# Designing a minibinder for a GspE N-terminal domain

How can a binder grip a surface where greasy side chains lie among charges of both signs? Covering nonpolar groups is favorable, but burying a charge without a partner is costly. This site, on a type II secretion system protein GspE N-terminal domain-containing protein from Actinomycetota, poses that problem with hydrophobic loops flanked by charged helices.

Target sequence: MRPARLDHQFFDNEPRSQLGALLLRKGLLTNEELDQALEEREQGELLGEALVRLRICFEADIARVLGEQAQVDFADIDVTSVDRRAVQLLRKRDAVRMHAIPVRLHPDDTVSVAVADPTDETLLPQLKLALGGREVRLLVTTPSALRAAWSTAYN

Starting binder, 88 residues: MRLSREERRRLAREKRREELLADIEMARRMIRRIARANGVRGARSPEEAVRRVKERFADEPGSDPVIWGRRRLEELRRAQEALRRLDA

All structures and outcomes here are model predictions, not experimental results.

The binder meets the target through helices 1 and 3. Each candidate makes substitutions in the incumbent, the best binder so far, and these carry forward only if the candidate outranks it.

## M26L+D64E

Problem: In helix 1, binder M26 lies against target R55, I56, C57 and F58. In helix 3, binder D64 forms a salt bridge with target K26. What does M26L+D64E do?

Solution: It is predicted to strengthen binding and becomes the incumbent. Binder L26 covers target I56, C57 and F58, while binder E64 keeps the bridge and adds packing against target K26, despite nearing target E68's like charge. A less flexible hydrophobe or a longer acid could be responsible.

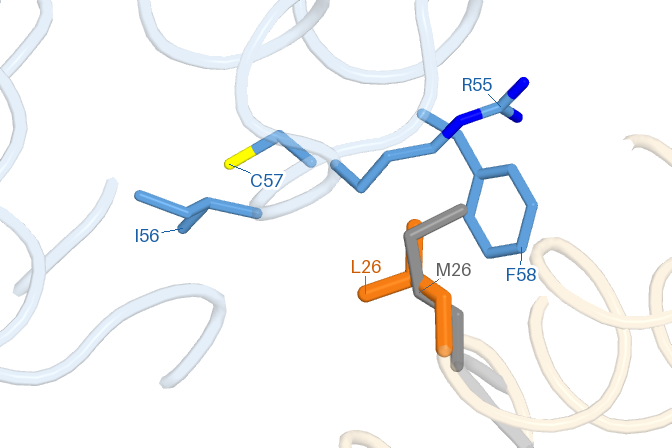
M26L beside target R55, I56, C57 and F58, with the old side chain gray, the new orange and target residues blue. Throughout, dashed lines are the polar contacts of just the one model drawn; the text goes by what most predictions agree on, which may be fewer bonds.

## A22L+R71E

Problem: Binder A22, in helix 1, touches target R55. Binder R71, in helix 3, rests against the similarly charged target R64. How does A22L+R71E fare?

Solution: The score is essentially unchanged, so the incumbent stays. Binder L22 still touches target R55, and binder E71 bridges to target R64. Packing shifts elsewhere, with binder D23 leaving target F58 and binder W68 leaving target D61, which may offset the new charge pair.

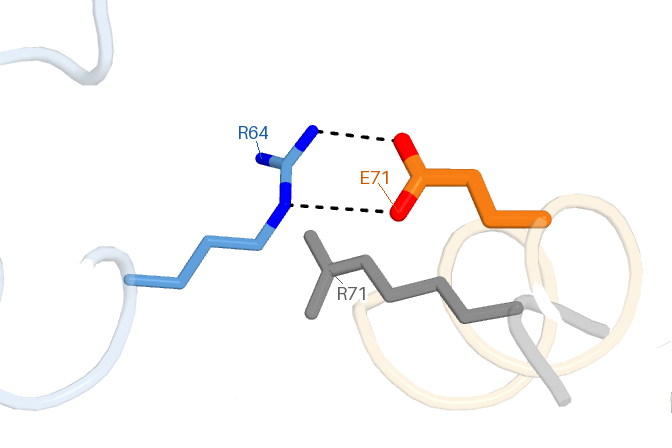
R71E with target R64.

## M30W+E75V

Problem: Binder M30, in helix 1, nestles against target L28 and F58. Binder E75, in helix 3, also touches that phenylalanine. What follows from M30W+E75V?

Solution: A predicted loss. Binder W30 reaches target G27, L28 and L29 and hydrogen-bonds to the target I56 backbone, but leaves F58, which binder V75 still touches. The bulky ring may fit less well than flexible methionine, though neither substitution is isolated.

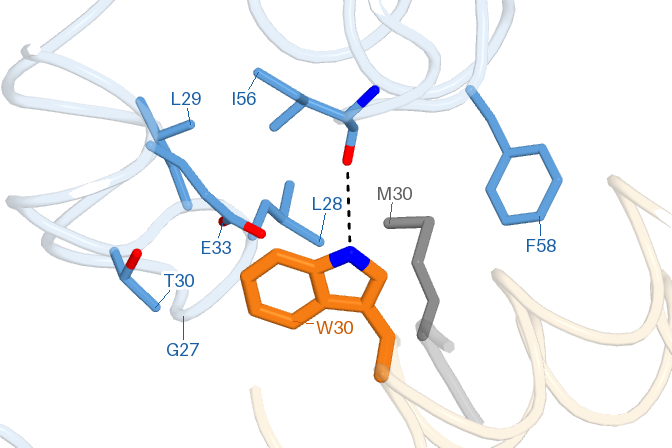
M30W among target G27, L28, L29, T30, E33, I56 and F58.

## L26E+M30R

Problem: Binder L26 and M30 together cover target L28, I56, C57 and F58. What happens with L26E+M30R?

Solution: Predicted binding weakens sharply, and no reliable bound arrangement emerges. Placing charges on this nonpolar patch probably strips them of water without compensation.

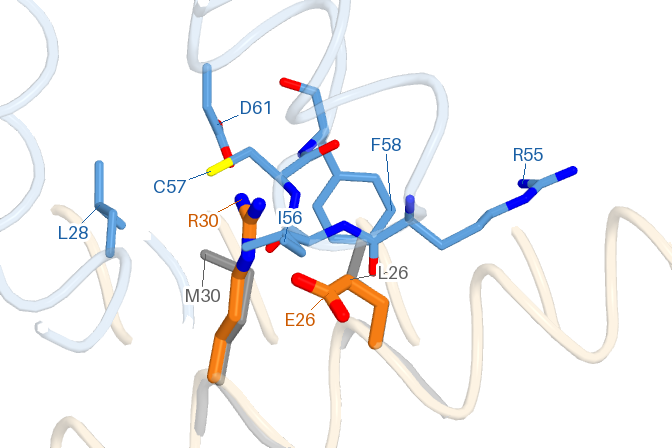
L26E+M30R laid onto the earlier design's pose, near target L28, R55, I56, C57, F58 and D61.

## I34L

Problem: Binder I34, in helix 1, makes no lasting contact with the target. Does I34L matter?

Solution: The candidate is superior by the score and becomes the incumbent. Binder L34 makes no lasting contact either, so contacts do not explain the gain. Leucine's greater preference for helices may contribute.

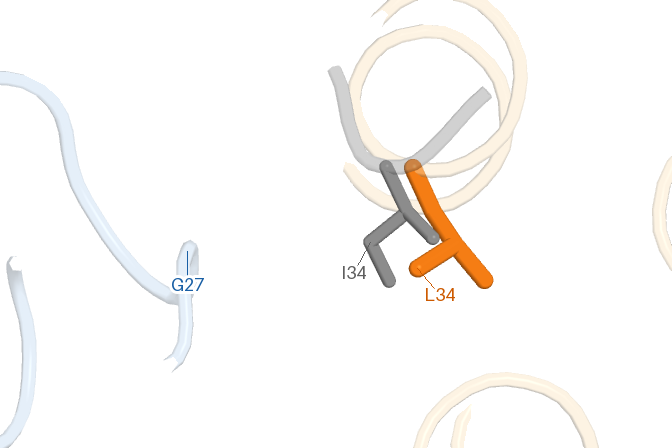
I34L near target G27.

## L26R

Problem: In this incumbent, binder L26 sits against target R55 and F58. What does L26R do?

Solution: It brings a large predicted loss. Binder R26 touches target R55, C57 and F58, but puts its positive charge beside that of R55, and binder D23 loses its packing on target F58. Repulsion and the cost of burying charge are likely causes.

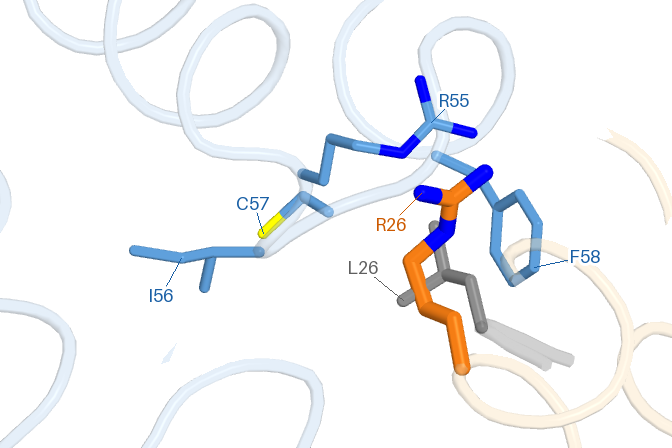
L26R beside target R55, I56, C57 and F58.

## R29D+R71W

Problem: Binder R29, in helix 1, hydrogen-bonds to the target R55 backbone, and binder R71 leans on target R64. How does R29D+R71W compare?

Solution: It is inferior by the score. Binder W71 still touches target R64, but binder D29 loses hold of the target. Packing also disappears between binder R33 and target T30, and between binder E64 and target K26. Short, acidic aspartate cannot replace arginine as a hydrogen-bond donor, which may explain part of the loss.

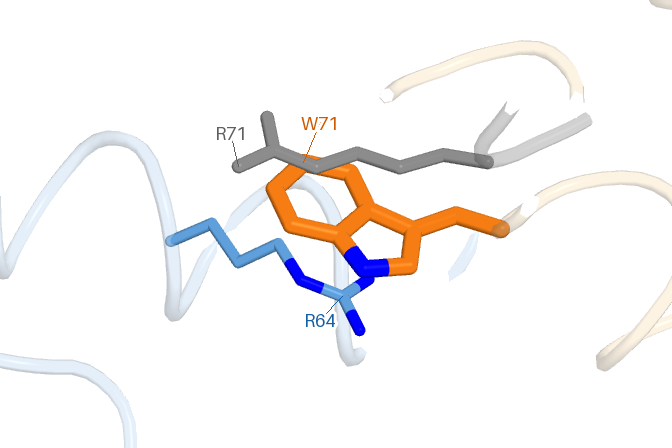
R71W with target R64.

## D23I

Problem: Binder D23, in helix 1, pairs with target R55 and touches target F58. What is the effect of D23I?

Solution: The substitution is predicted to weaken binding greatly. Binder I23 still touches target F58, as binder R72 now does, but the salt bridge is gone. That charge pair appears to be worth more than added hydrophobicity.

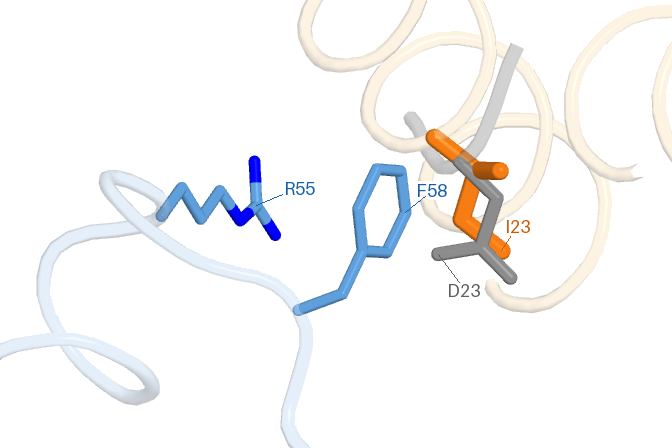
D23I with target R55 and F58.

## L26K+R33H

Problem: Binder L26 contacts target R55 and F58. Further along helix 1, binder R33 touches target T30 and bridges to target E33. What comes of L26K+R33H?

Solution: The candidate is far inferior by the score, and the model cannot place it with confidence. Lysine probably suffers as arginine does at binder position 26, while the shorter, mostly neutral histidine is unlikely to preserve the bridge.

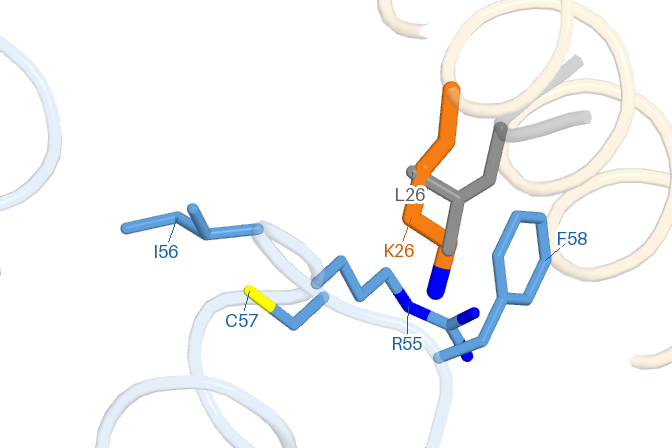
L26K beside target R55, I56, C57 and F58.

## D23G+E75D

Problem: Binder D23 bridges to target R55, and both it and binder E75 touch target F58. How does D23G+E75D perform?

Solution: Binding is predicted to weaken. Binder G23 only grazes target F58, and binder D75 leaves it and lies near the like charge of target D61. Binder R72 picks up contact with F58. The missing bridge is again a plausible cause, though the substitutions are not separated.

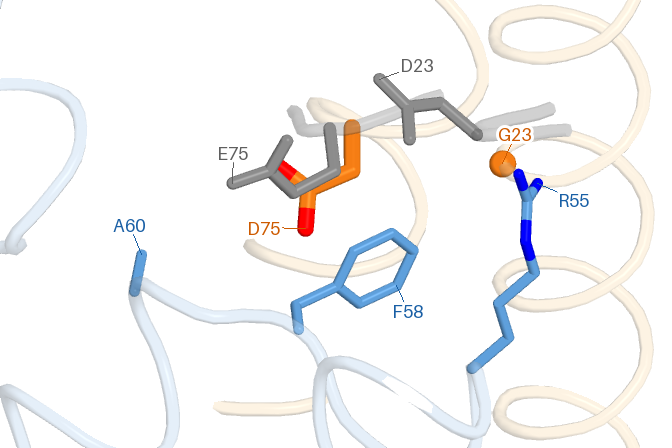
D23G+E75D with target R55, F58 and A60.

## L26W+R71E

Problem: Binder L26 lies on target R55 and F58, and binder R71 adjoins target R64. What does L26W+R71E yield?

Solution: A large predicted loss, with no dependable docking. Since R71E is tolerated alongside A22L, suspicion falls on tryptophan, which may be too bulky for binder position 26.

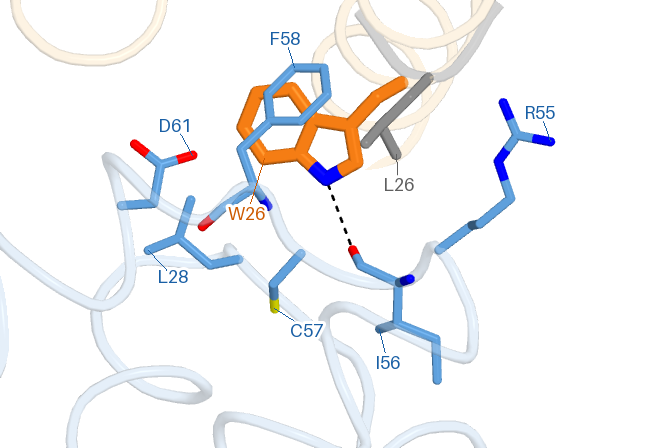
L26W among target L28, R55, I56, C57, F58 and D61.

## R32A+R72K

Problem: Binder R32, in helix 1, has no consistent target contact. Binder R72, in helix 3, pairs with target D61. What results from R32A+R72K?

Solution: A predicted gain makes this the incumbent. Binder A32 stays clear of the target, and binder K72 keeps the salt bridge. Binder M30 now reaches target C57, while binder R33 packs against target E33 and hydrogen-bonds to the target L28 backbone. Helix 1 may seat more snugly, through either substitution or both.

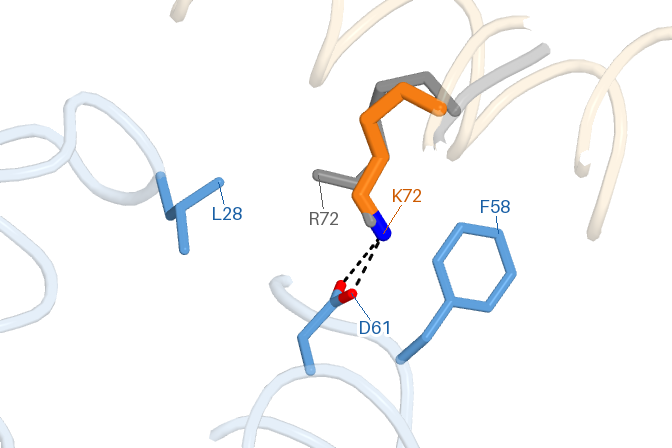
R72K near target L28, F58 and D61.

## E75H

Problem: Binder E75 touches target F58 and lies near the like charge of target D61. What does E75H change?

Solution: The candidate is about level by the score and is not kept. Binder H75 retains the F58 contact without the like-charge pairing, suggesting that this repulsion costs little.

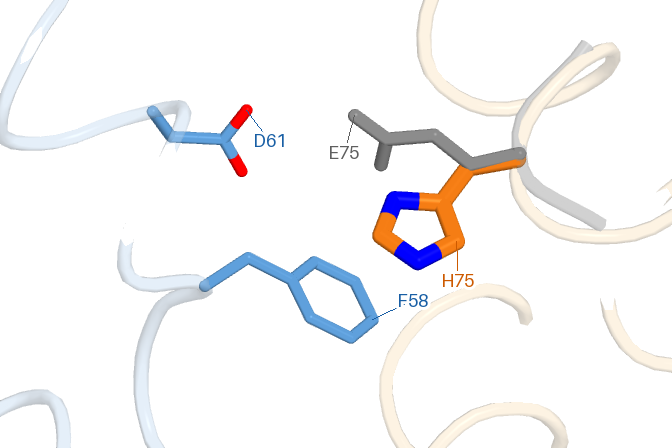
E75H with target F58 and D61.

## L26F+E64D

Problem: Binder L26 now spans target R55, I56, C57 and F58, and binder E64 packs against and bridges to target K26. How does L26F+E64D fare?

Solution: Predicted binding falls steeply, and the complex has no trustworthy geometry. The starting binder docks with D64, so the rigid phenylalanine ring is the likelier cause. Hydrophobicity alone seems insufficient at binder position 26.

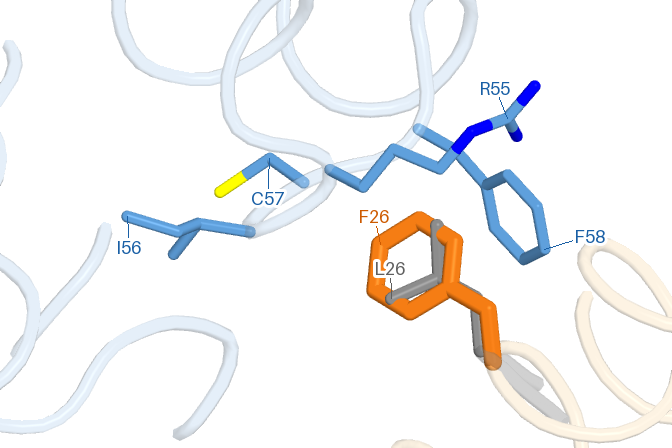
L26F beside target R55, I56, C57 and F58.

## E64W

Problem: Binder E64 pairs with target K26 but also lies near target E68. What does E64W do?

Solution: It is inferior by the score. Binder W64 still packs against target K26, and binder R33 gains contact with target L29, but the salt bridge disappears. Attraction to the lysine apparently outweighs repulsion from the glutamate.

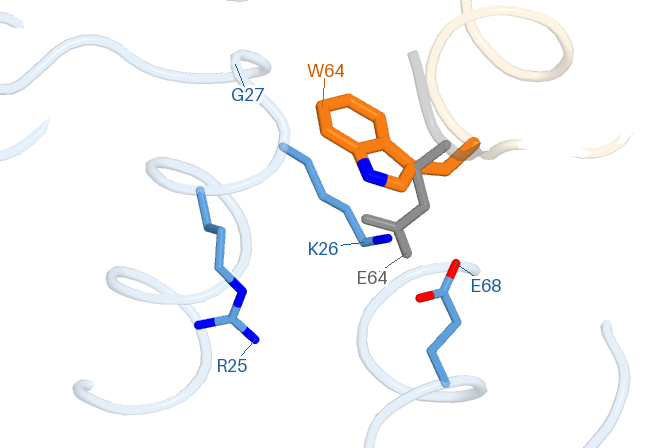
E64W near target R25, K26, G27 and E68.

## What this target wants

The best design carries M26L+D64E, I34L and R32A+R72K. It is far superior to the start by the score, with a confidently modelled interface.

Final binder: MRLSREERRRLAREKRREELLADIELARRMIARLARANGVRGARSPEEAVRRVKERFADEPGSEPVIWGRRKLEELRRAQEALRRLDA

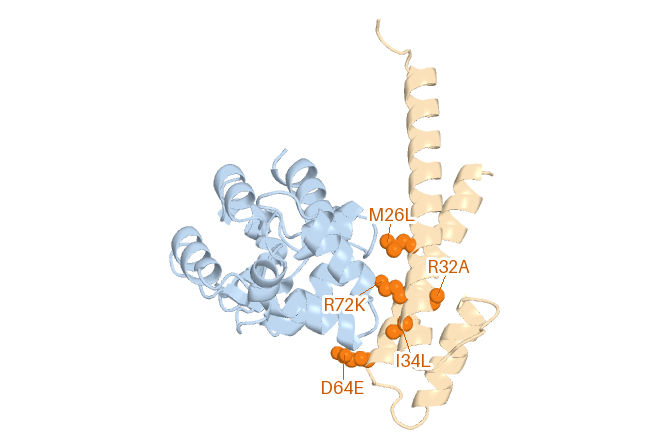
The final complex, with the target pale blue, the binder pale orange and side chains that differ from the start as orange spheres.

The predictions favor medium-sized, nonaromatic hydrophobes over the target's L28 and I56 to F58 patch: leucine at binder position 26 and methionine at 30. Binder A27 and W68 extend the packing, though neither is varied.

Around this core, the predictions favor complementary charges. Acids at binder positions 23 and 64 meet target R55 and K26, while bases at binder positions 33 and 72 meet target E33 and D61. Binder positions 22, 71 and 75 appear more forgiving, and leucine is preferred at 34 without steady contact.

The changes to avoid are charged or aromatic side chains at binder position 26, probably also at 30, and trading the acids at 23 or 64 for hydrophobic bulk.